Student: The target is the flagellar protein FliT: MSRLSTLIAEARSGLSIQERIPDERWVAIASQCEAAEIAEIERRIMCLRAELEMVEEWDGDTIDDINIAISHFSQLLNIATRGP

The starting binder is this nanobody: QVQLQESGGGLVQAGDSLRLSCAASGRTFLIGTMGWFRQAPGKEREFVAGIRWSDGKTHYADFVKGRFTISRDNVKNTVYLQMNSLKPEDTAVYYCAAAIYFFTVRSPPLIDYWGQGTQVTVSS

In silico complex, binder last:
């Protein structure tokens, strides 16, 4: 399990399975990201985009879920590389 | 932390069936999807089947062709892979996998938790 996955898991503490991680917790994750976590975020975005291309167009729920994940990692990357 | 423990692997003959199990323990509320990957010697780890935890929706790799079925037990936080009509090319280490996102994950870099793997060997 990667350090990035650990940070995200800790940020979900106290949330139900369907609750979104609040923006303030994403900022806290970003402040703890180092070069290795940033590289992993970039890899995850690339992999998510590739998976999105493979999803059947009729499977809108899966498309939405992947786009939400891309959005979260993109926000995290912006904060971690440029600051708030 | 989440721990994943596979069981049910073994040596079987072509045409046989085998059922793999994967029990999740620890902070299992973090899991949004679970599934199975496999890795044959000299090959990359590849997606086999996945199940979305919230609603039980399943996805399969094309090579499965209806031979394998993924299922779950929400009370035990366990997933199963029923493998029927096994072929020698199904020989691999089978890995249980879990991710925090609520969609079936097909790419190994997107997986958050891996089991240690269980060997499946299919002789002709």
């Amino acid at each position: 399990m990667s350090r990035l996955s650990t940070l995200i898991a800790e940020a979900r503490s106290g949330l139900s399975i369907q609750e979104r991680i609040p923006d303030e917790r994403w900022v806290a994750i970003a402040s703890q990201c180092e070069a290795a976590e940033i590289a992993e975020i970039e890899r995850r975005i690339m992999c998510l985009r590739a998976e999105l291309e493979m999803v059947e167009e009729w499977d809108g729920d899966t498309i939405d879920d992947i786009n939400i994940a891309i959005s979260h990692f993109s926000q995290l990357l912006n904060i971690a590389t440029r600051g708030p | 932390q989440v721990q994943l423990q596979e069981s049910g692997g073994g040596l079987v003959q072509a045409g046989d069936s085998l059922r793999l199990s994967c029990a999740a323990s620890g902070r299992t509320f973090l899991i949004g999807t679970m599934g199975w990957f496999r890795q044959a010697p000299g090959k990359e780890r590849e997606f086999v089947a996945g199940i979305r935890w919230s609603d039980g929706k399943t996805h399969y790799a094309d090579f499965v062709k209806g031979r394998f079925t993924i299922s779950r037990d929400n009370v035990k936080n366990t997933v199963y892979l029923q493998m029927n009509s096994l072929k020698p090319e199904d020989t691999a280490v089978y890995y249980c996998a879990a991710a925090i996102y609520f969609f079936t994950v097909r790419s190994p870099p997107l997986i958050d938790y891996w089991g240690q793997g269980t060997q499946v060997t299919v002789s002709s």

Where do they meet?

Tutor: Mostly on FliT's helices, around Ser5 to Arg12, Arg44 to Glu51 and Asp61 to Phe73, with nearby loops. The nanobody, numbered sequentially along its chain, makes most of its contacts through CDR3. All structures and binding outcomes here are computed predictions, and none has been measured.

Student: I only want changes predicted to improve binding. Does L30S/W53R/Y101L qualify?

Tutor: It qualifies, and becomes the current lead. In CDR1, Ser30 keeps leucine's contact with FliT's Ala9. In CDR2, Arg53 reaches FliT's Ile17, where tryptophan had no stable partner. In CDR3, Leu101 retains the target's Phe73 but loses Ala69. The binder's Phe29 also settles against Arg12 and Ser13, and its His59 hydrogen-bonds to Thr62. No single change can take the credit.

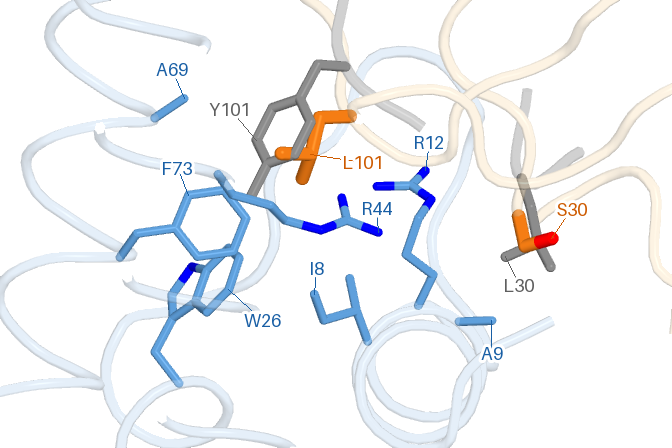
Y101L and L30S near FliT's Ala9, Arg12, Ala69 and Phe73, with old side chains gray, new ones orange and target residues blue. In every panel, a dashed line is a polar contact in that particular model; the text counts only contacts that most of the models share.

Student: Does R106N gain or lose predicted affinity?

Tutor: It loses a great deal, and no reliable bound structure emerges. CDR3's Arg106 hydrogen-bonds to FliT's Glu51 through the backbone, which asparagine also has, so the contacts don't explain this.

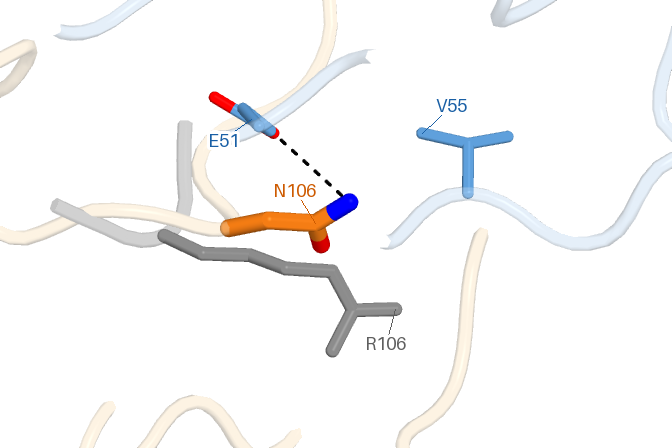
R106N beside FliT's Glu51 and Val55.

Student: Assume L110F is introduced. Is binding predicted to drop?

Tutor: Yes, and its placement becomes uncertain. CDR3's Leu110 nestles among FliT's Arg44, Cys47, Leu48 and Glu51. A rigid aromatic ring may be too bulky there.

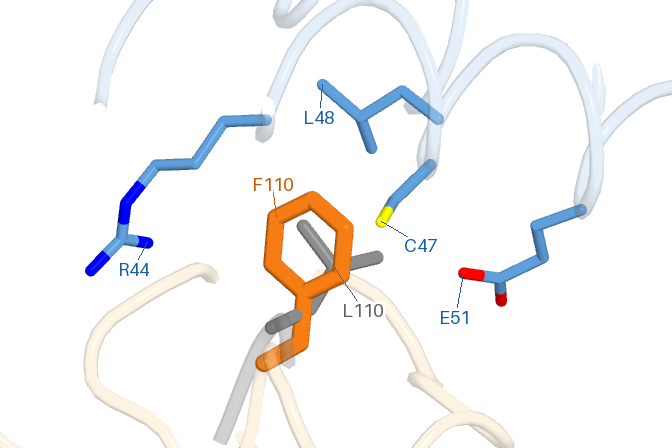
L110F among FliT's Arg44, Cys47, Leu48 and Glu51.

Student: Does T104Y qualify as an improvement?

Tutor: It doesn't; predicted binding is flat. CDR3's Thr104 only grazes FliT's Glu51. Tyrosine rests against the target's Thr62 instead, with no evident benefit.

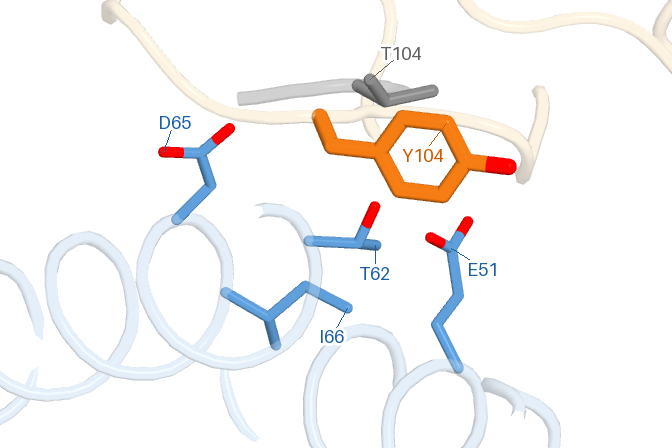
T104Y near FliT's Glu51 and Thr62.

Student: Does L110I gain or lose affinity?

Tutor: It is predicted to lose heavily, with no dependable binding geometry. Isoleucine matches leucine in size and hydrophobicity but branches nearer the backbone. Taken with phenylalanine, this suggests the hollow by FliT's Cys47 and Leu48 selects for shape.

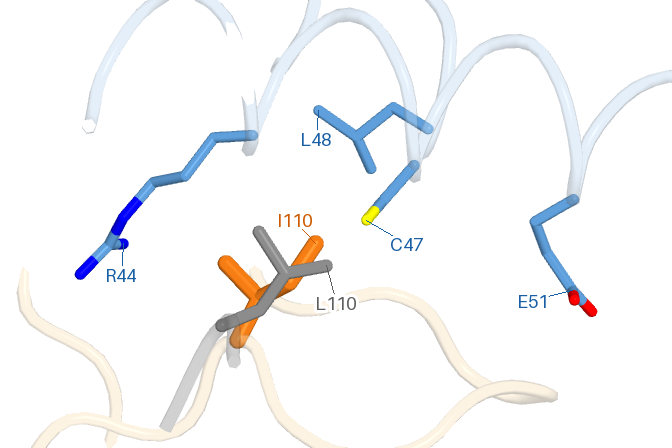
L110I among FliT's Arg44, Cys47, Leu48 and Glu51.

Student: With D112G, is binding predicted to drop?

Tutor: Yes, sharply, leaving no credible complex. CDR3's Asp112 forms a salt bridge with FliT's Arg44 and a hydrogen bond with its Ser5. Glycine has no side chain for either, and may also loosen the loop.

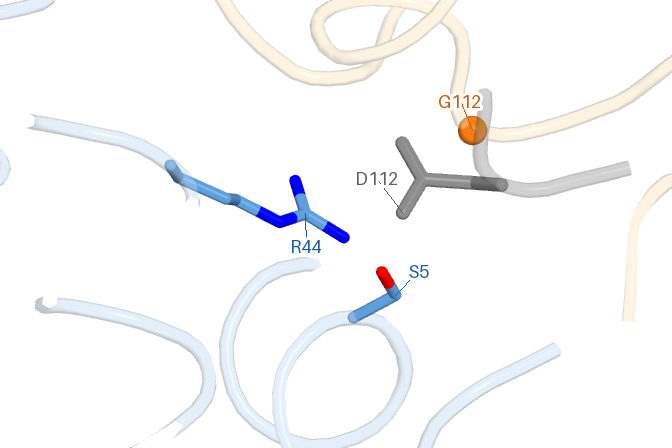
D112G beside FliT's Ser5 and Arg44.

Student: Does H59K make the cut?

Tutor: No, modelled binding is about the same. In CDR2, lysine keeps histidine's hydrogen bond to FliT's Thr62 and adds a salt bridge to its Asp59. But the binder's Lys57 loses its own bridge to that aspartate, so the exchange probably cancels out.

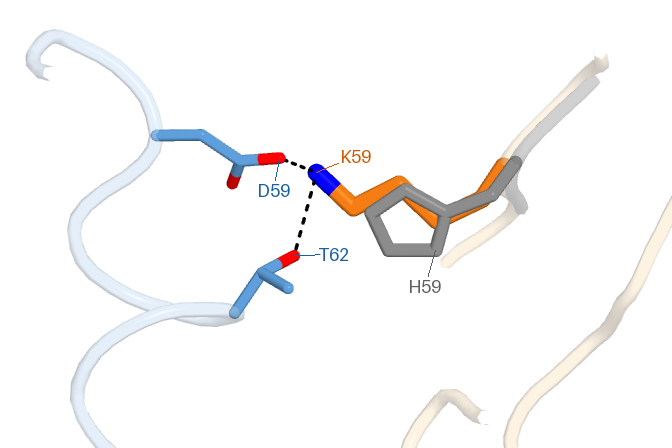
H59K beside FliT's Asp59 and Thr62.

Student: Does R52G/V105G/R106K gain or lose affinity?

Tutor: It suffers a large predicted loss and cannot be placed reliably. In the current lead, CDR2's Arg52 pairs with FliT's Asp65, while Val105 brushes its Glu51 and Arg106 bonds to it. The glycines could make the loops too flexible, but this trial can't separate the changes.

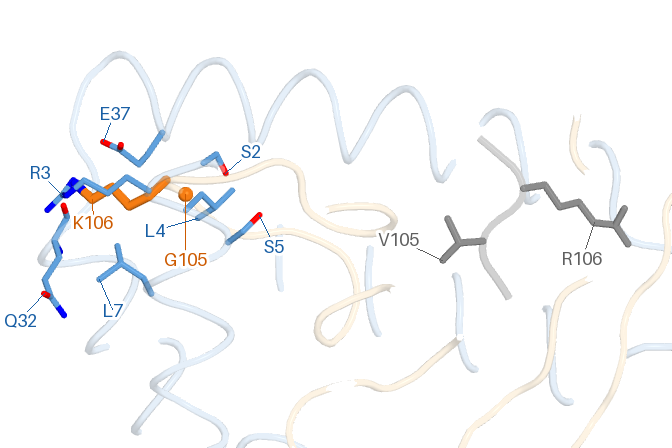
R106K and V105G, laid onto the earlier design's pose, with FliT's Arg3, Leu4, Ser5 and Glu37.

Student: Suppose R52I is introduced. Is binding expected to drop?

Tutor: No, it is expected to stay level. The salt bridge to FliT's Asp65 disappears, and isoleucine finds no lasting partner. That bridge seems dispensable, so its loss alone is unlikely to explain the previous trial.

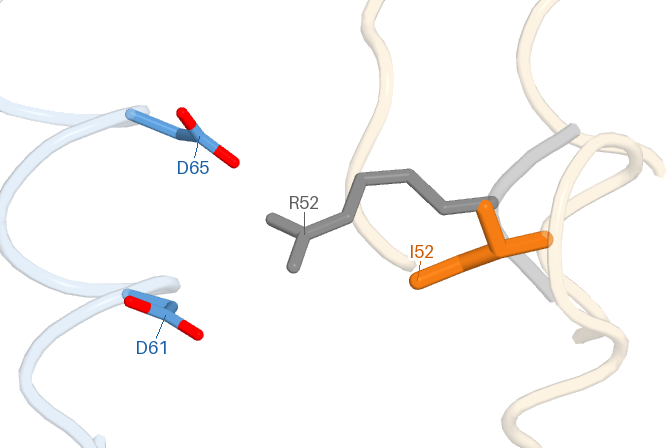
R52I near FliT's Asp61 and Asp65.

Student: Does R27K/S107A/D112R qualify?

Tutor: It doesn't; predicted binding falls steeply, without a trustworthy pose. CDR1's Arg27 pairs with FliT's Glu10, which lysine might still manage. Alanine lacks the hydroxyl that CDR3's Ser107 offers to the target's Glu51, and Arg112 would bring positive charge toward its Arg44. That reversal is a plausible culprit given D112G, but it isn't isolated.

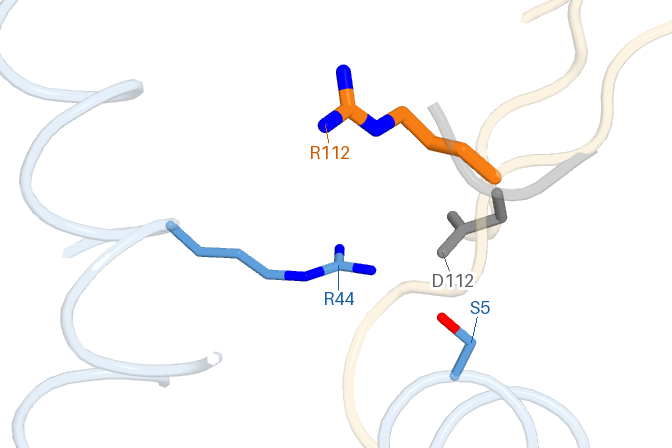
D112R, laid onto the earlier design's pose, beside FliT's Ser5 and Arg44.

Student: Does F102N gain or lose affinity?

Tutor: Neither; predicted affinity is essentially unchanged. CDR3's Phe102 lies against FliT's Arg12, Ile17 and Arg20, whereas asparagine only skims Ile17. The binder's His59 also loses its bond to Thr62. The ring apparently contributes less than its contacts suggest.

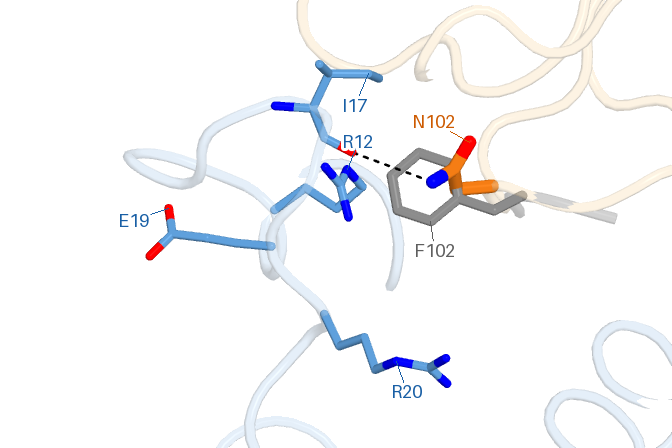
F102N near FliT's Arg12, Ile17 and Arg20.

Student: Would R106F lower predicted binding?

Tutor: No, it stays level. Phenylalanine preserves the backbone hydrogen bond to FliT's Glu51 and leans on that residue too. Positive charge thus seems unnecessary here; perhaps a large side chain supports the loop better than asparagine does.

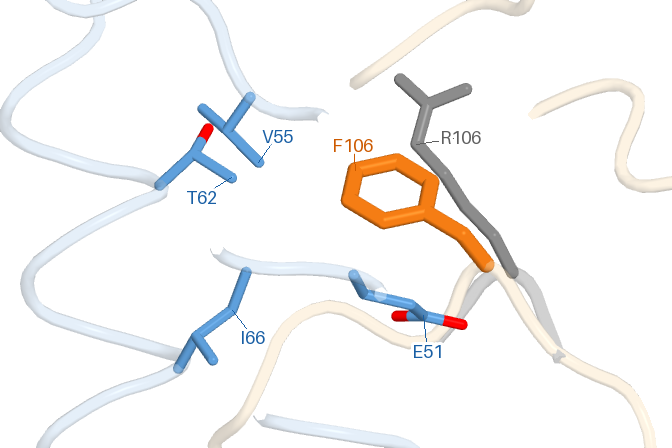
R106F beside FliT's Glu51 and Val55.

Student: Is G32L worth keeping?

Tutor: Yes, predicted binding rises greatly, making this the current lead. CDR1's Gly32 has no consistent target contact, while leucine presses against FliT's Arg12. It probably fills empty space alongside the hydrocarbon stretch of that arginine. The binder's Phe102 also picks up the target's Gln18.

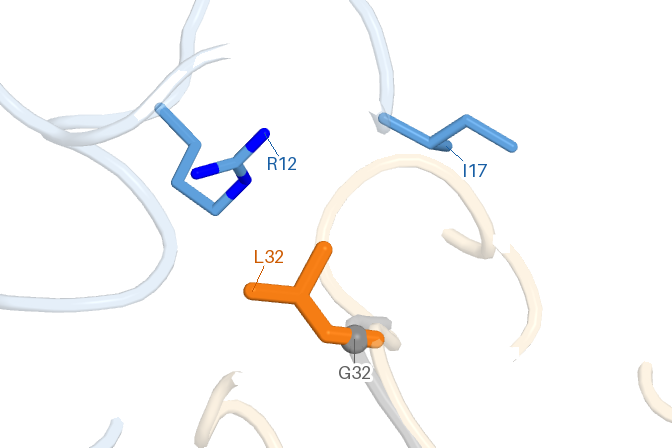
G32L beside FliT's Arg12 and Ile17.

Student: Does F103H gain or lose affinity?

Tutor: It loses a lot in the prediction. CDR3's Phe103 packs against FliT's Leu48, Asp65 and Ile66. Histidine hydrogen-bonds to Asp65 but gives up both hydrophobic partners. Some neighbors find new contacts, yet the binder's Ser107 loses its backbone bond to Glu51, and its Leu110 leaves Arg44. A polar bond seems a poor substitute for covering this nonpolar patch.

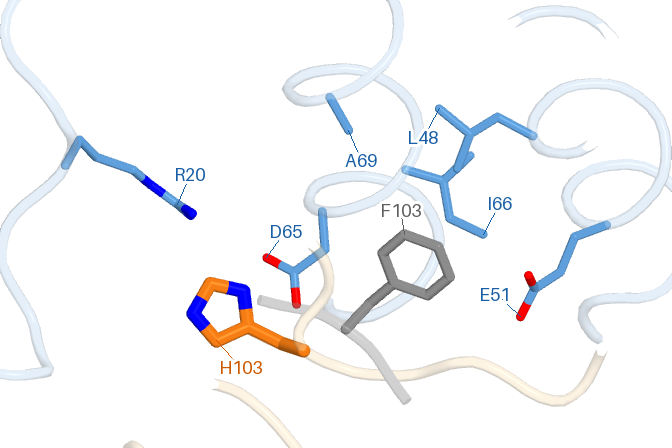
F103H among FliT's Leu48, Asp65 and Ile66.

Student: Assume I100L is introduced. Is binding predicted to drop?

Tutor: No, it is predicted to rise, and this becomes the current lead. In CDR3, leucine keeps isoleucine's contacts with FliT's Ser5 and Ile8 and extends to Ala9. Branching farther from the backbone may fit this helix better. The binder's Leu32 now touches Ile17 too, and its Asp112 packs against Ser5.

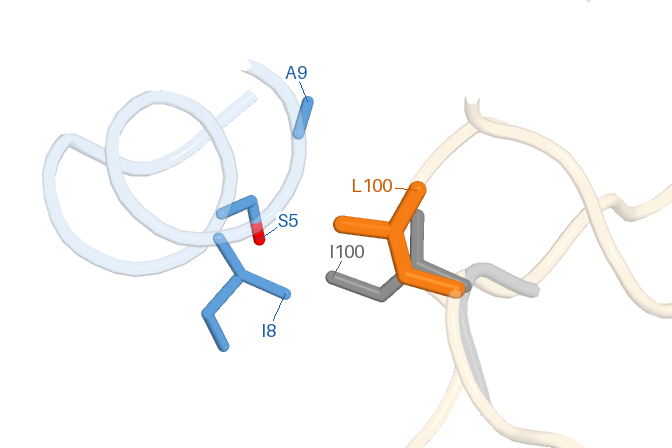
I100L against FliT's Ser5, Ile8 and Ala9.

Student: Does V105P qualify?

Tutor: It qualifies; computed binding goes up, so it joins the current lead. Like valine, proline scarcely meets FliT's Glu51, and the only added contact is between the binder's Ser30 and the target's Arg12. Proline restricts the backbone and may steady CDR3, though the contacts can't establish that.

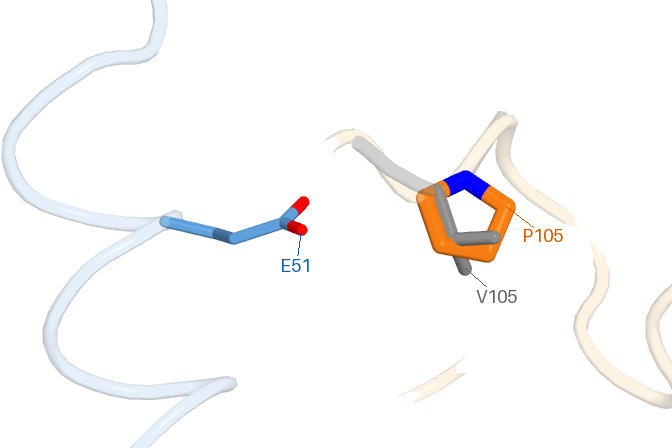
V105P near FliT's Glu51.

Student: Does L100K gain or lose affinity?

Tutor: The predicted loss is large, with no convincing bound arrangement. Lysine would put a charge where leucine covers FliT's Ser5, Ile8 and Ala9, near its positive Arg12. Shielding that charge from water is probably costly.

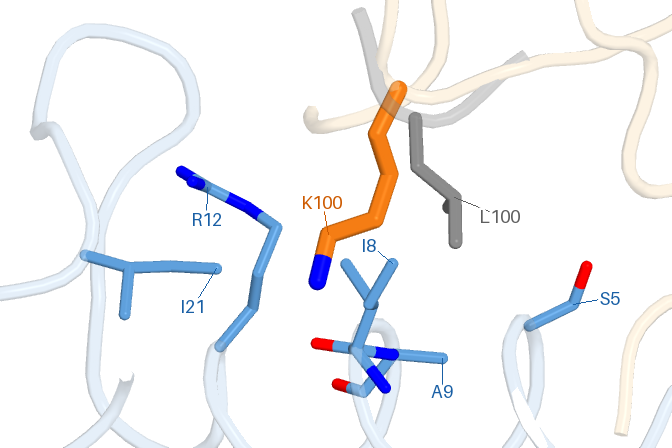
L100K, laid onto the earlier design's pose, near FliT's Ser5, Ile8, Ala9 and Arg12.

Student: With F102D/R106L/Y113F, is binding predicted to drop?

Tutor: Yes, greatly. Phe102 by now lies along FliT's Gln18 to Arg20 and Asp65, while aspartate makes only glancing contact with Arg12 and Asp65. Leu106 keeps the backbone bond to the target's Glu51, and CDR3's Phe113 keeps tyrosine's contact with Met1. The binder's Phe29 slips off Arg12 and Ser13, and its Arg53 comes close to the like-charged Arg12. Since asparagine is tolerated at 102, aspartate's charge near Asp65 is a suspect, but the changes remain entangled.

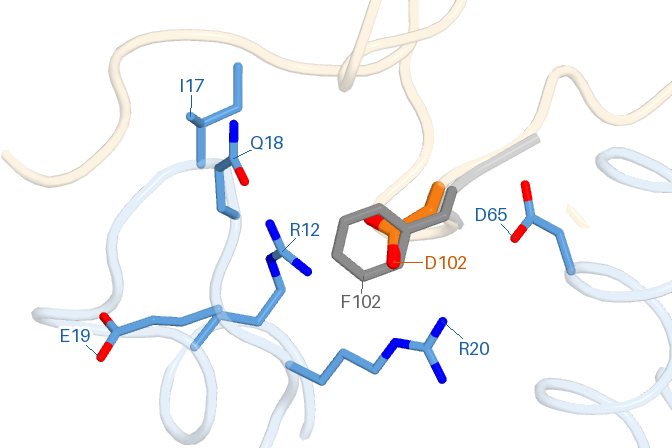
F102D near FliT's Arg12, Gln18, Glu19, Arg20 and Asp65.

Student: Which design is best overall, and what does FliT want from a binder?

Tutor: The best carries L30S/G32L/W53R/I100L/Y101L/V105P, with a confidently modelled interface and much stronger predicted binding than the start: QVQLQESGGGLVQAGDSLRLSCAASGRTFSILTMGWFRQAPGKEREFVAGIRRSDGKTHYADFVKGRFTISRDNVKNTVYLQMNSLKPEDTAVYYCAAALLFFTPRSPPLIDYWGQGTQVTVSS

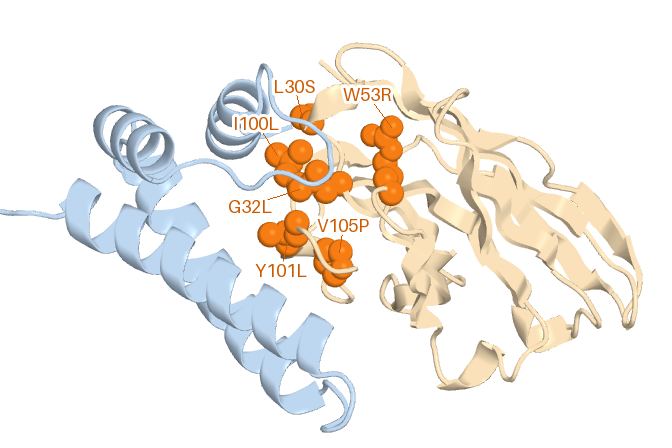
The final complex, with FliT pale blue, the nanobody pale orange and side chains that differ from the start as orange spheres.

The predictions favor well-fitted hydrophobic side chains on the binder: Leu32 against FliT's Arg12 and Ile17, Leu100 against Ile8 and Ala9, Phe103 over Leu48 and Ile66, and Leu110 beside Cys47 and Leu48. They also favor Asp112 facing Arg44 and Ser5, and proline at 105. The binder's 106 and 107 hydrogen-bond to Glu51, with arginine or phenylalanine serving at 106. Positions 52, 59, 102 and 104 each accept a substitution without benefit.

They disfavor lysine at 100, histidine at 103, asparagine at 106, isoleucine or phenylalanine at 110, and removing the acidic side chain at 112.